Biochemist: How does a binder cover a surface where aromatic and aliphatic side chains lie among charges of both signs? That is the problem at this site on gas vesicle protein F1 from Halobacterium salinarum.

The target sequence: MTENLYTYGIIEQEDLELDVEGVAGAEQVYTVDYKTLSAVVSDIDTTDPERTDEDVEAHNNVLQEVLKHEEERTVVPMSFGMAFKSARTLKGVLRGARRALRSTLNDIEGTVELGVKILGPGDDTVPREEIQENVTDQLADLSINETENDLFTDRLIINKSYLVDFEKRDAFDSAIDDVEAEYDELTIQYTGPWPPYNFVDIHIGAEQQQGGR

The starting minibinder, 74 residues long: SLEKVILHLADQETVIHRFADPRDRQVFEVLKEAAKNSRTLEEFKERVAEELERRGLDSEDDVAFARRIIEEAL

This is the structural model for those sequences.
Amino acid sequence: MTENLYTYGIIEQEDLELDVEGVAGAEQVYTVDYKTLSAVVSDIDTTDPERTDEDVEAHNNVLQEVLKHEEERTVVPMSFGMAFKSARTLKGVLRGARRALRSTLNDIEGTVELGVKILGPGDDTVPREEIQENVTDQLADLSINETENDLFTDRLIINKSYLVDFEKRDAFDSAIDDVEAEYDELTIQYTGPWPPYNFVDIHIGAEQQQGGR
Amino acid sequence: SLEKVILHLADQETVIHRFADPRDRQVFEVLKEAAKNSRTLEEFKERVAEELERRGLDSEDDVAFARRIIEEAL
């Protein structure tokens, strides 16, 4: 008897139902509404799911599918492991956190997270620092915010995440095309949209859980 | 190719950092270090296996996690 709901994230109120692989072997993800919010959930037989690498990946994959389903939308990702005994309990949590969730949705509304990576040969044959400065300068005015990710190998010249307004997507795409043309000897990977992990505090989404988890 | 692995590791790092438990993070760090120190995919795979064993991160679950990340890249 599975009455519990595992929660992936929060979106603007919308009826969604997706046939995707979810946490704990779930095969369907759907929405539970509370006023202007919808929680993206799946059924689960516990309120204390194990944090396995398979389920962490499932959580992320569900958020990516929701982000892109039919059209791109704003998604506030929840922390892993937020499972509730019932829709009533979940709605009570949404009610208690409504102000924080609304504020977060408003802060990222109309934006997407995009990733930009540039690989080089990992040696002195390319002007690494000049490339970093030039690319950063070309993209800086086209995003709301940016985050530097780990340059764990000398082959990674650029590893950045960008928060980009929908209105600036075409301009950002064009700037990436220009970068690709300028550095056609390098490998450039342009990815996304991603759940806005680098620009949303997961802890905000967990505030309603502080005392009870 | 090793380039695909490097790019995939870069994509996955945020998710690993936010959601993975400490042991999976350690396995992921081995993948990043192996990618840094390798020139080919074959060398990378050998280095991953050697380093996981050396660090005692070679349980069935650890190996499965590393393999899944690598296979996703390829």

Structural biologist: Every structure and effect on binding here comes from computation, not measurement. The binder's first helix runs from target L119 and F152, past K117, to Y197 and V56. Its second and fourth helices approach acidic target residues, including D53.

Biochemist: What does L7S+D11W+V15T do in the first helix?

Structural biologist: Predicted affinity is lower, so the start remains the parent, the design we build on. Binder L7 rests against target L119 and Q189, whereas serine only hydrogen-bonds to Q189. W11 gives up the aspartate's salt bridge to target K117, and T15 loses the valine's contact with target N60. The binder also shifts, so no single mutation can be blamed.

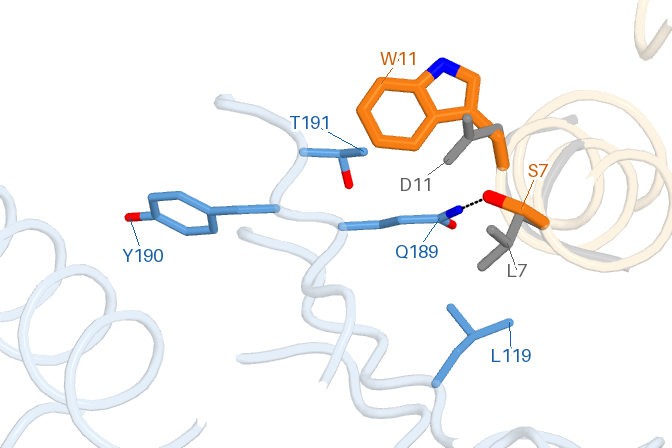
D11W and L7S near target L119, Q189 and T191, with the old binder laid onto the new pose, old side chains gray, new ones orange and target residues blue. These views use one predicted model apiece and draw its polar contacts as dashes; the description keeps to bonds found in a majority of the models.

Biochemist: And R18W, further along that helix?

Structural biologist: It raises predicted affinity and becomes the parent. The arginine lies against target Y197 and hydrogen-bonds to the backbone of Y197 and V200. Tryptophan forgoes those bonds but touches both Y197 and target P77. A broad ring plausibly suits these tyrosine and proline surfaces better than a flexible, charged chain.

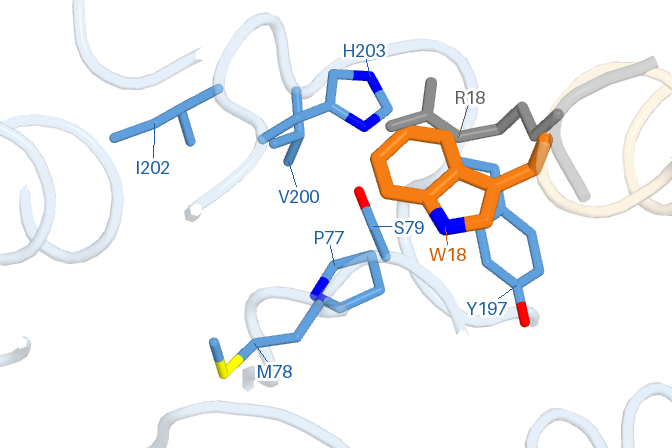
R18W with target P77, Y197 and V200.

Biochemist: How does D11E+F19L+D24R compare with that?

Structural biologist: Predicted affinity is about the same, and the parent stays. E11 remains against target W194 but loses the aspartate's links to target K117 and Q189. L19 keeps the phenylalanine's contacts except target Y197. In the second helix, R24 replaces a likely repulsion from target D53 with a salt bridge. Gains and losses may cancel.

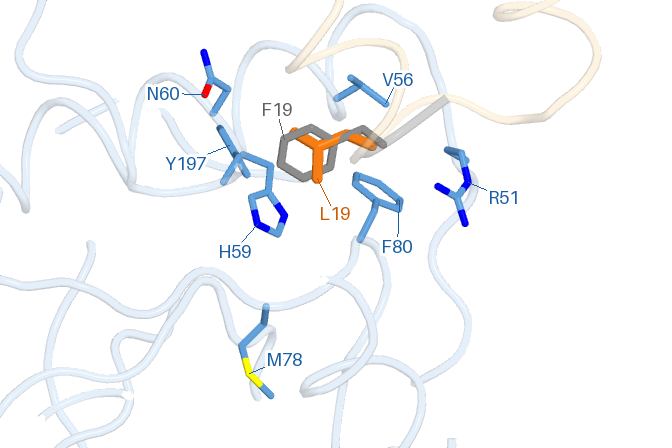
F19L among target V56, H59, N60, F80 and Y197.

Biochemist: What about D11Q+D21V+K32R?

Structural biologist: This round gives far lower predicted affinity and is dropped. Neutral Q11 hydrogen-bonds to target K117 and T191, but cannot form the aspartate's salt bridge. In a binder loop, V21 still touches target R51, though without a negative charge, while R32 preserves the lysine's pairing with target D150. Removing acids near positive target residues may be costly, but none of the mutations is tested alone.

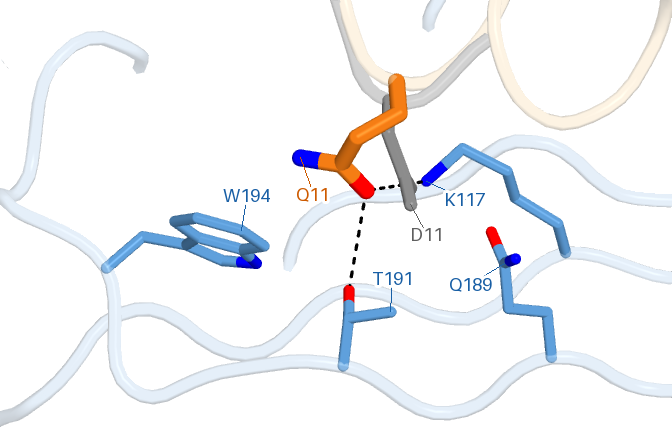
D11Q with target K117, Q189, T191 and W194.

Biochemist: What happens with E3D+D11E+W18R?

Structural biologist: Predicted affinity falls far below that of the parent, which is retained. Binder D3 and E11 keep the salt bridges to target R155 and K117, respectively. But the pose shifts, and R18 pairs with target D53 instead of covering P77 and Y197. Losing the tryptophan is the likeliest cause, given its effect alone.

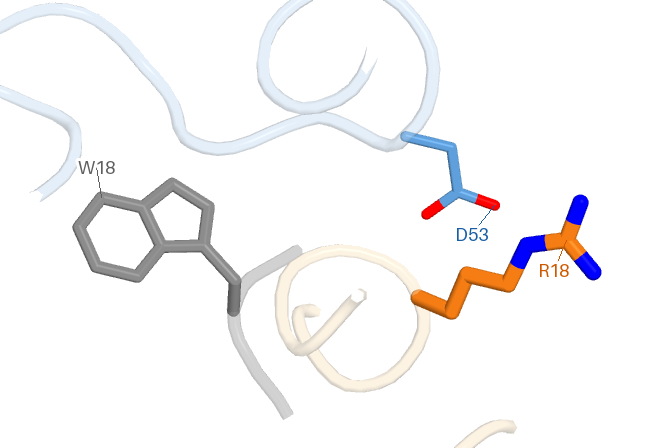
W18R and target D53, with the old binder laid onto the new pose.

Biochemist: And D11E+W18R+D24R?

Structural biologist: Again predicted affinity is far lower, and nothing carries forward. R24 pairs with target D53, but E11 only grazes its neighbors, and R18 exchanges the ring's packing for a hydrogen bond to target N198. D11E and D24R are tolerated alongside F19L when W18 is present, which again points toward position 18.

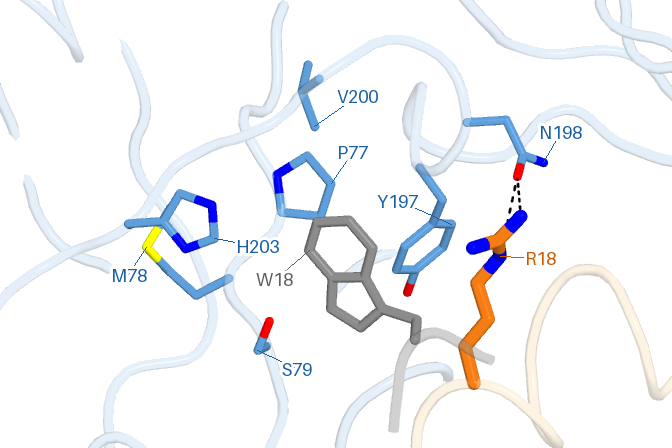
W18R with target P77, Y197 and N198.

Biochemist: What does A20Y do in the loop after the first helix?

Structural biologist: It leaves predicted affinity essentially unchanged and is not kept in this round. Alanine has no steady partner, while tyrosine reaches target V56. Elsewhere, binder E3 loses its salt bridge to target R155 and meets T187, so the added packing may be offset.

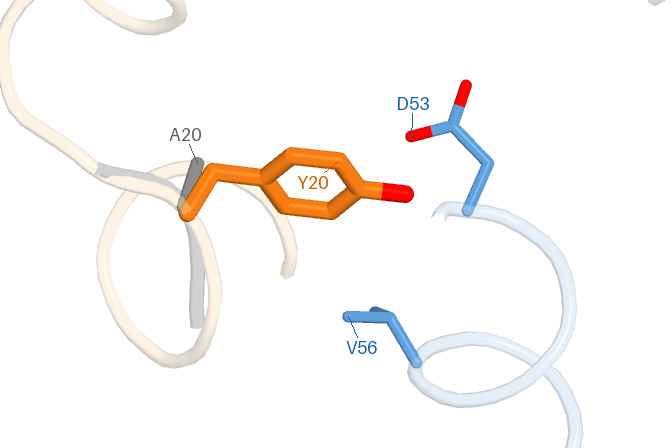
A20Y beside target D53 and V56.

Biochemist: How about D24Y?

Structural biologist: Predicted affinity holds level, so the parent stands. Tyrosine removes a negative charge near target D53 but hardly reaches that residue. Relieving this repulsion seems insufficient by itself.

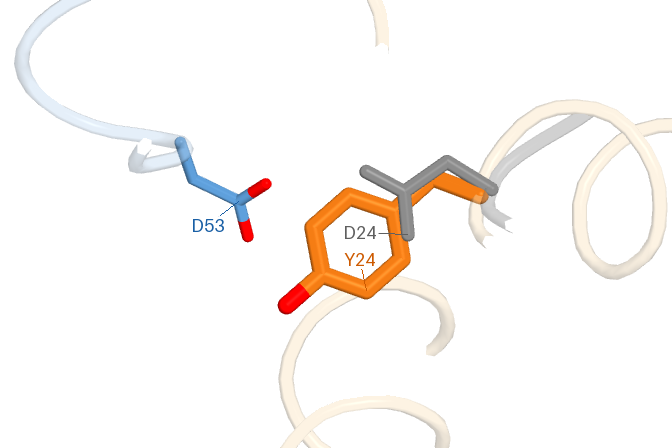
D24Y beside target D53.

Biochemist: And E3Q, near the binder's amino terminus?

Structural biologist: Predicted affinity is lower, and the glutamate stays. Glutamine still lies against target L119 and adds a hydrogen bond to T187, but loses the salt bridge to target R155. That suggests charge is useful here. However, the bridge also vanishes with A20Y at no net cost, so other losses, such as binder T14's hydrogen bond to target N198, may contribute.

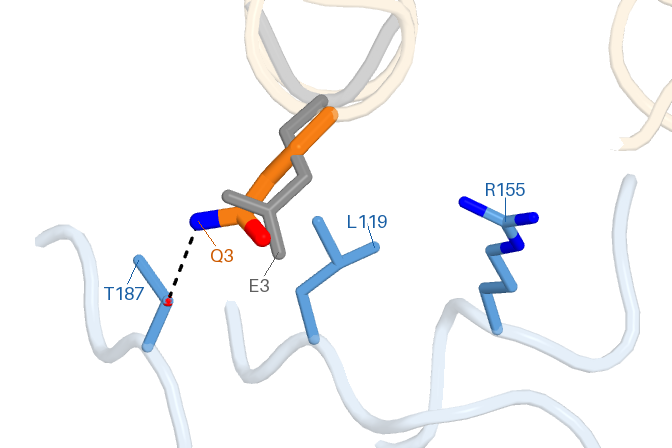
E3Q with target L119, R155 and T187.

Biochemist: What comes of F19L+D21G+D24R?

Structural biologist: Slightly higher predicted affinity makes this the new parent. L19 loses target F80 but keeps V56, H59, N60 and Y197. G21 largely withdraws from target R51, and R24 forms a salt bridge with target D53. Turning repulsion into attraction could help, as could glycine's backbone freedom, but their contributions are not separated.

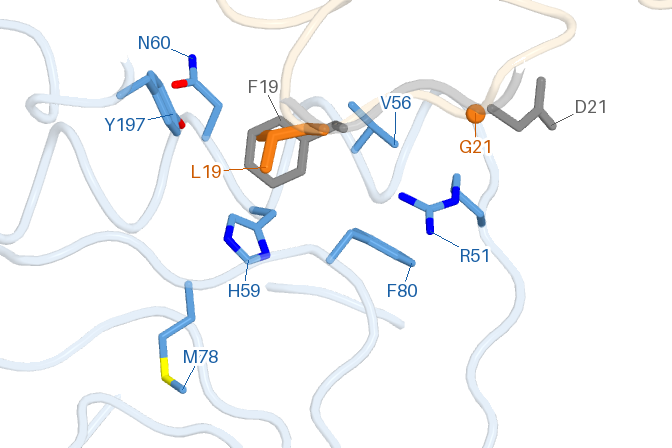
F19L and D21G with target R51, V56, H59, N60, F80 and Y197.

Biochemist: What about R68N, in the fourth helix?

Structural biologist: There is no appreciable change in predicted affinity, and the mutation is left out. In this parent the arginine only brushes target D53, E54 and E57, and asparagine makes no lasting contact, so there is apparently little to lose.

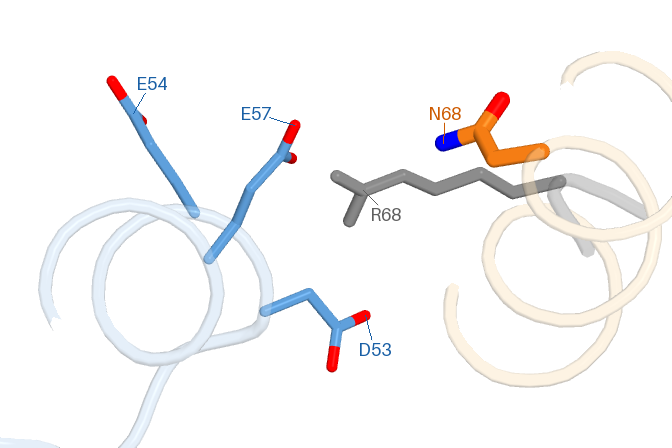
R68N with target D53, E54 and E57.

Biochemist: And L19G?

Structural biologist: Predicted affinity is about the same, and leucine is retained. Glycine preserves the backbone hydrogen bond to target R51 but sheds all the side-chain packing. Binder W18 now reaches target V56 and H59, perhaps compensating for the missing leucine.

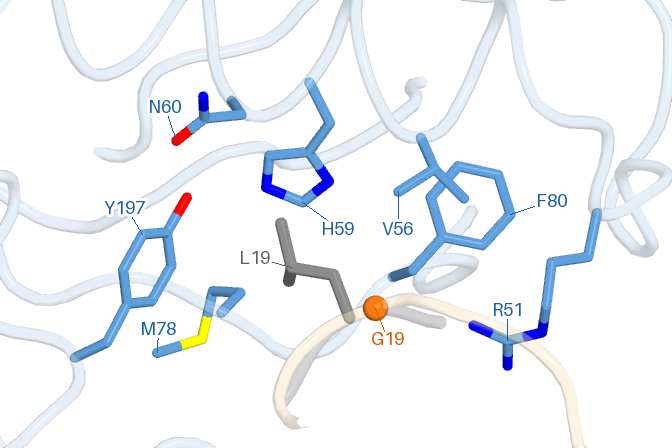
L19G with target R51, V56, H59, N60 and Y197.

Biochemist: How does A20Y fare on this parent?

Structural biologist: Here predicted affinity is slightly higher, and the mutation is kept. Alanine merely skims target R51 and V56, whereas tyrosine lies against target D53 and V56 and hydrogen-bonds to E57. The nearby binder mutations may let the loop place both ring and hydroxyl usefully, which would explain the different outcome on the earlier parent.

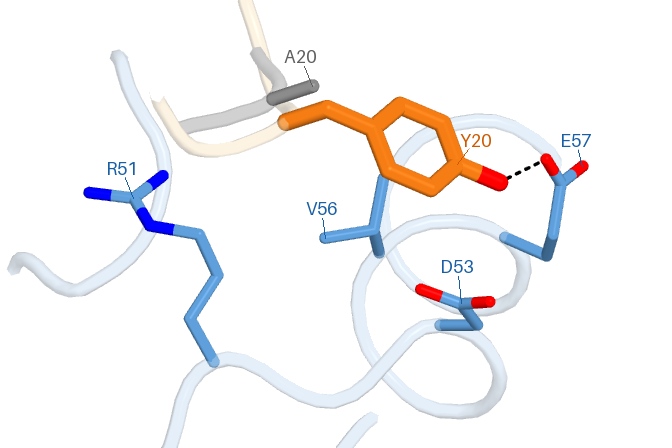
A20Y with target R51, D53, V56 and E57.

Biochemist: What does E3D do alone?

Structural biologist: Predicted affinity barely moves, so the parent is unchanged. The shorter acid no longer packs against target R155 but retains the salt bridge to it, along with the contact with target L119. Taken with E3Q, this suggests charge matters more than length.

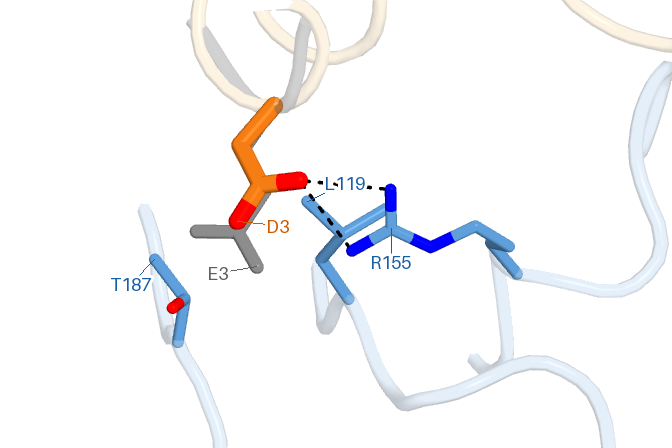
E3D with target L119, R155 and T187.

Biochemist: Which design is best overall?

Structural biologist: The one carrying R18W+F19L+A20Y+D21G+D24R. Its predicted affinity is far higher than the start's, and its interface is modelled with confidence.

Its sequence: SLEKVILHLADQETVIHWLYGPRRRQVFEVLKEAAKNSRTLEEFKERVAEELERRGLDSEDDVAFARRIIEEAL

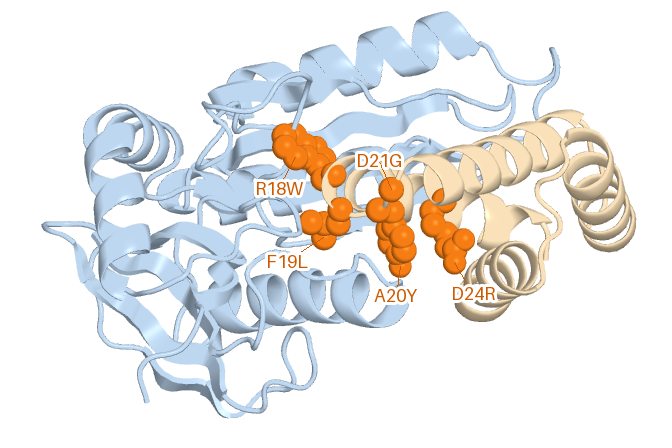
The whole final complex, with the target pale blue, the binder pale orange and side chains that differ from the start as orange spheres.

Biochemist: So what does this target want from a binder?

Structural biologist: The predictions favor an interface carried by the first helix, most clearly with tryptophan at binder position 18 against target Y197. They also favor an acid at position 3 near target R155 and, less certainly, aspartate at 11 near target K117. Nonpolar binder I6, L7 and L9 cover the patch around target L119 and F152, though none is tested individually.

Near target D53 and E57, the predictions modestly favor tyrosine at binder position 20 when accompanied by L19, G21 and a positive R24. Binder position 19 tolerates glycine, and 68 tolerates asparagine. The changes to avoid are returning 18 to arginine, replacing the acid at 3 with glutamine, and combinations that remove the charge at 11 along with the leucine at 7 or the acid at 21.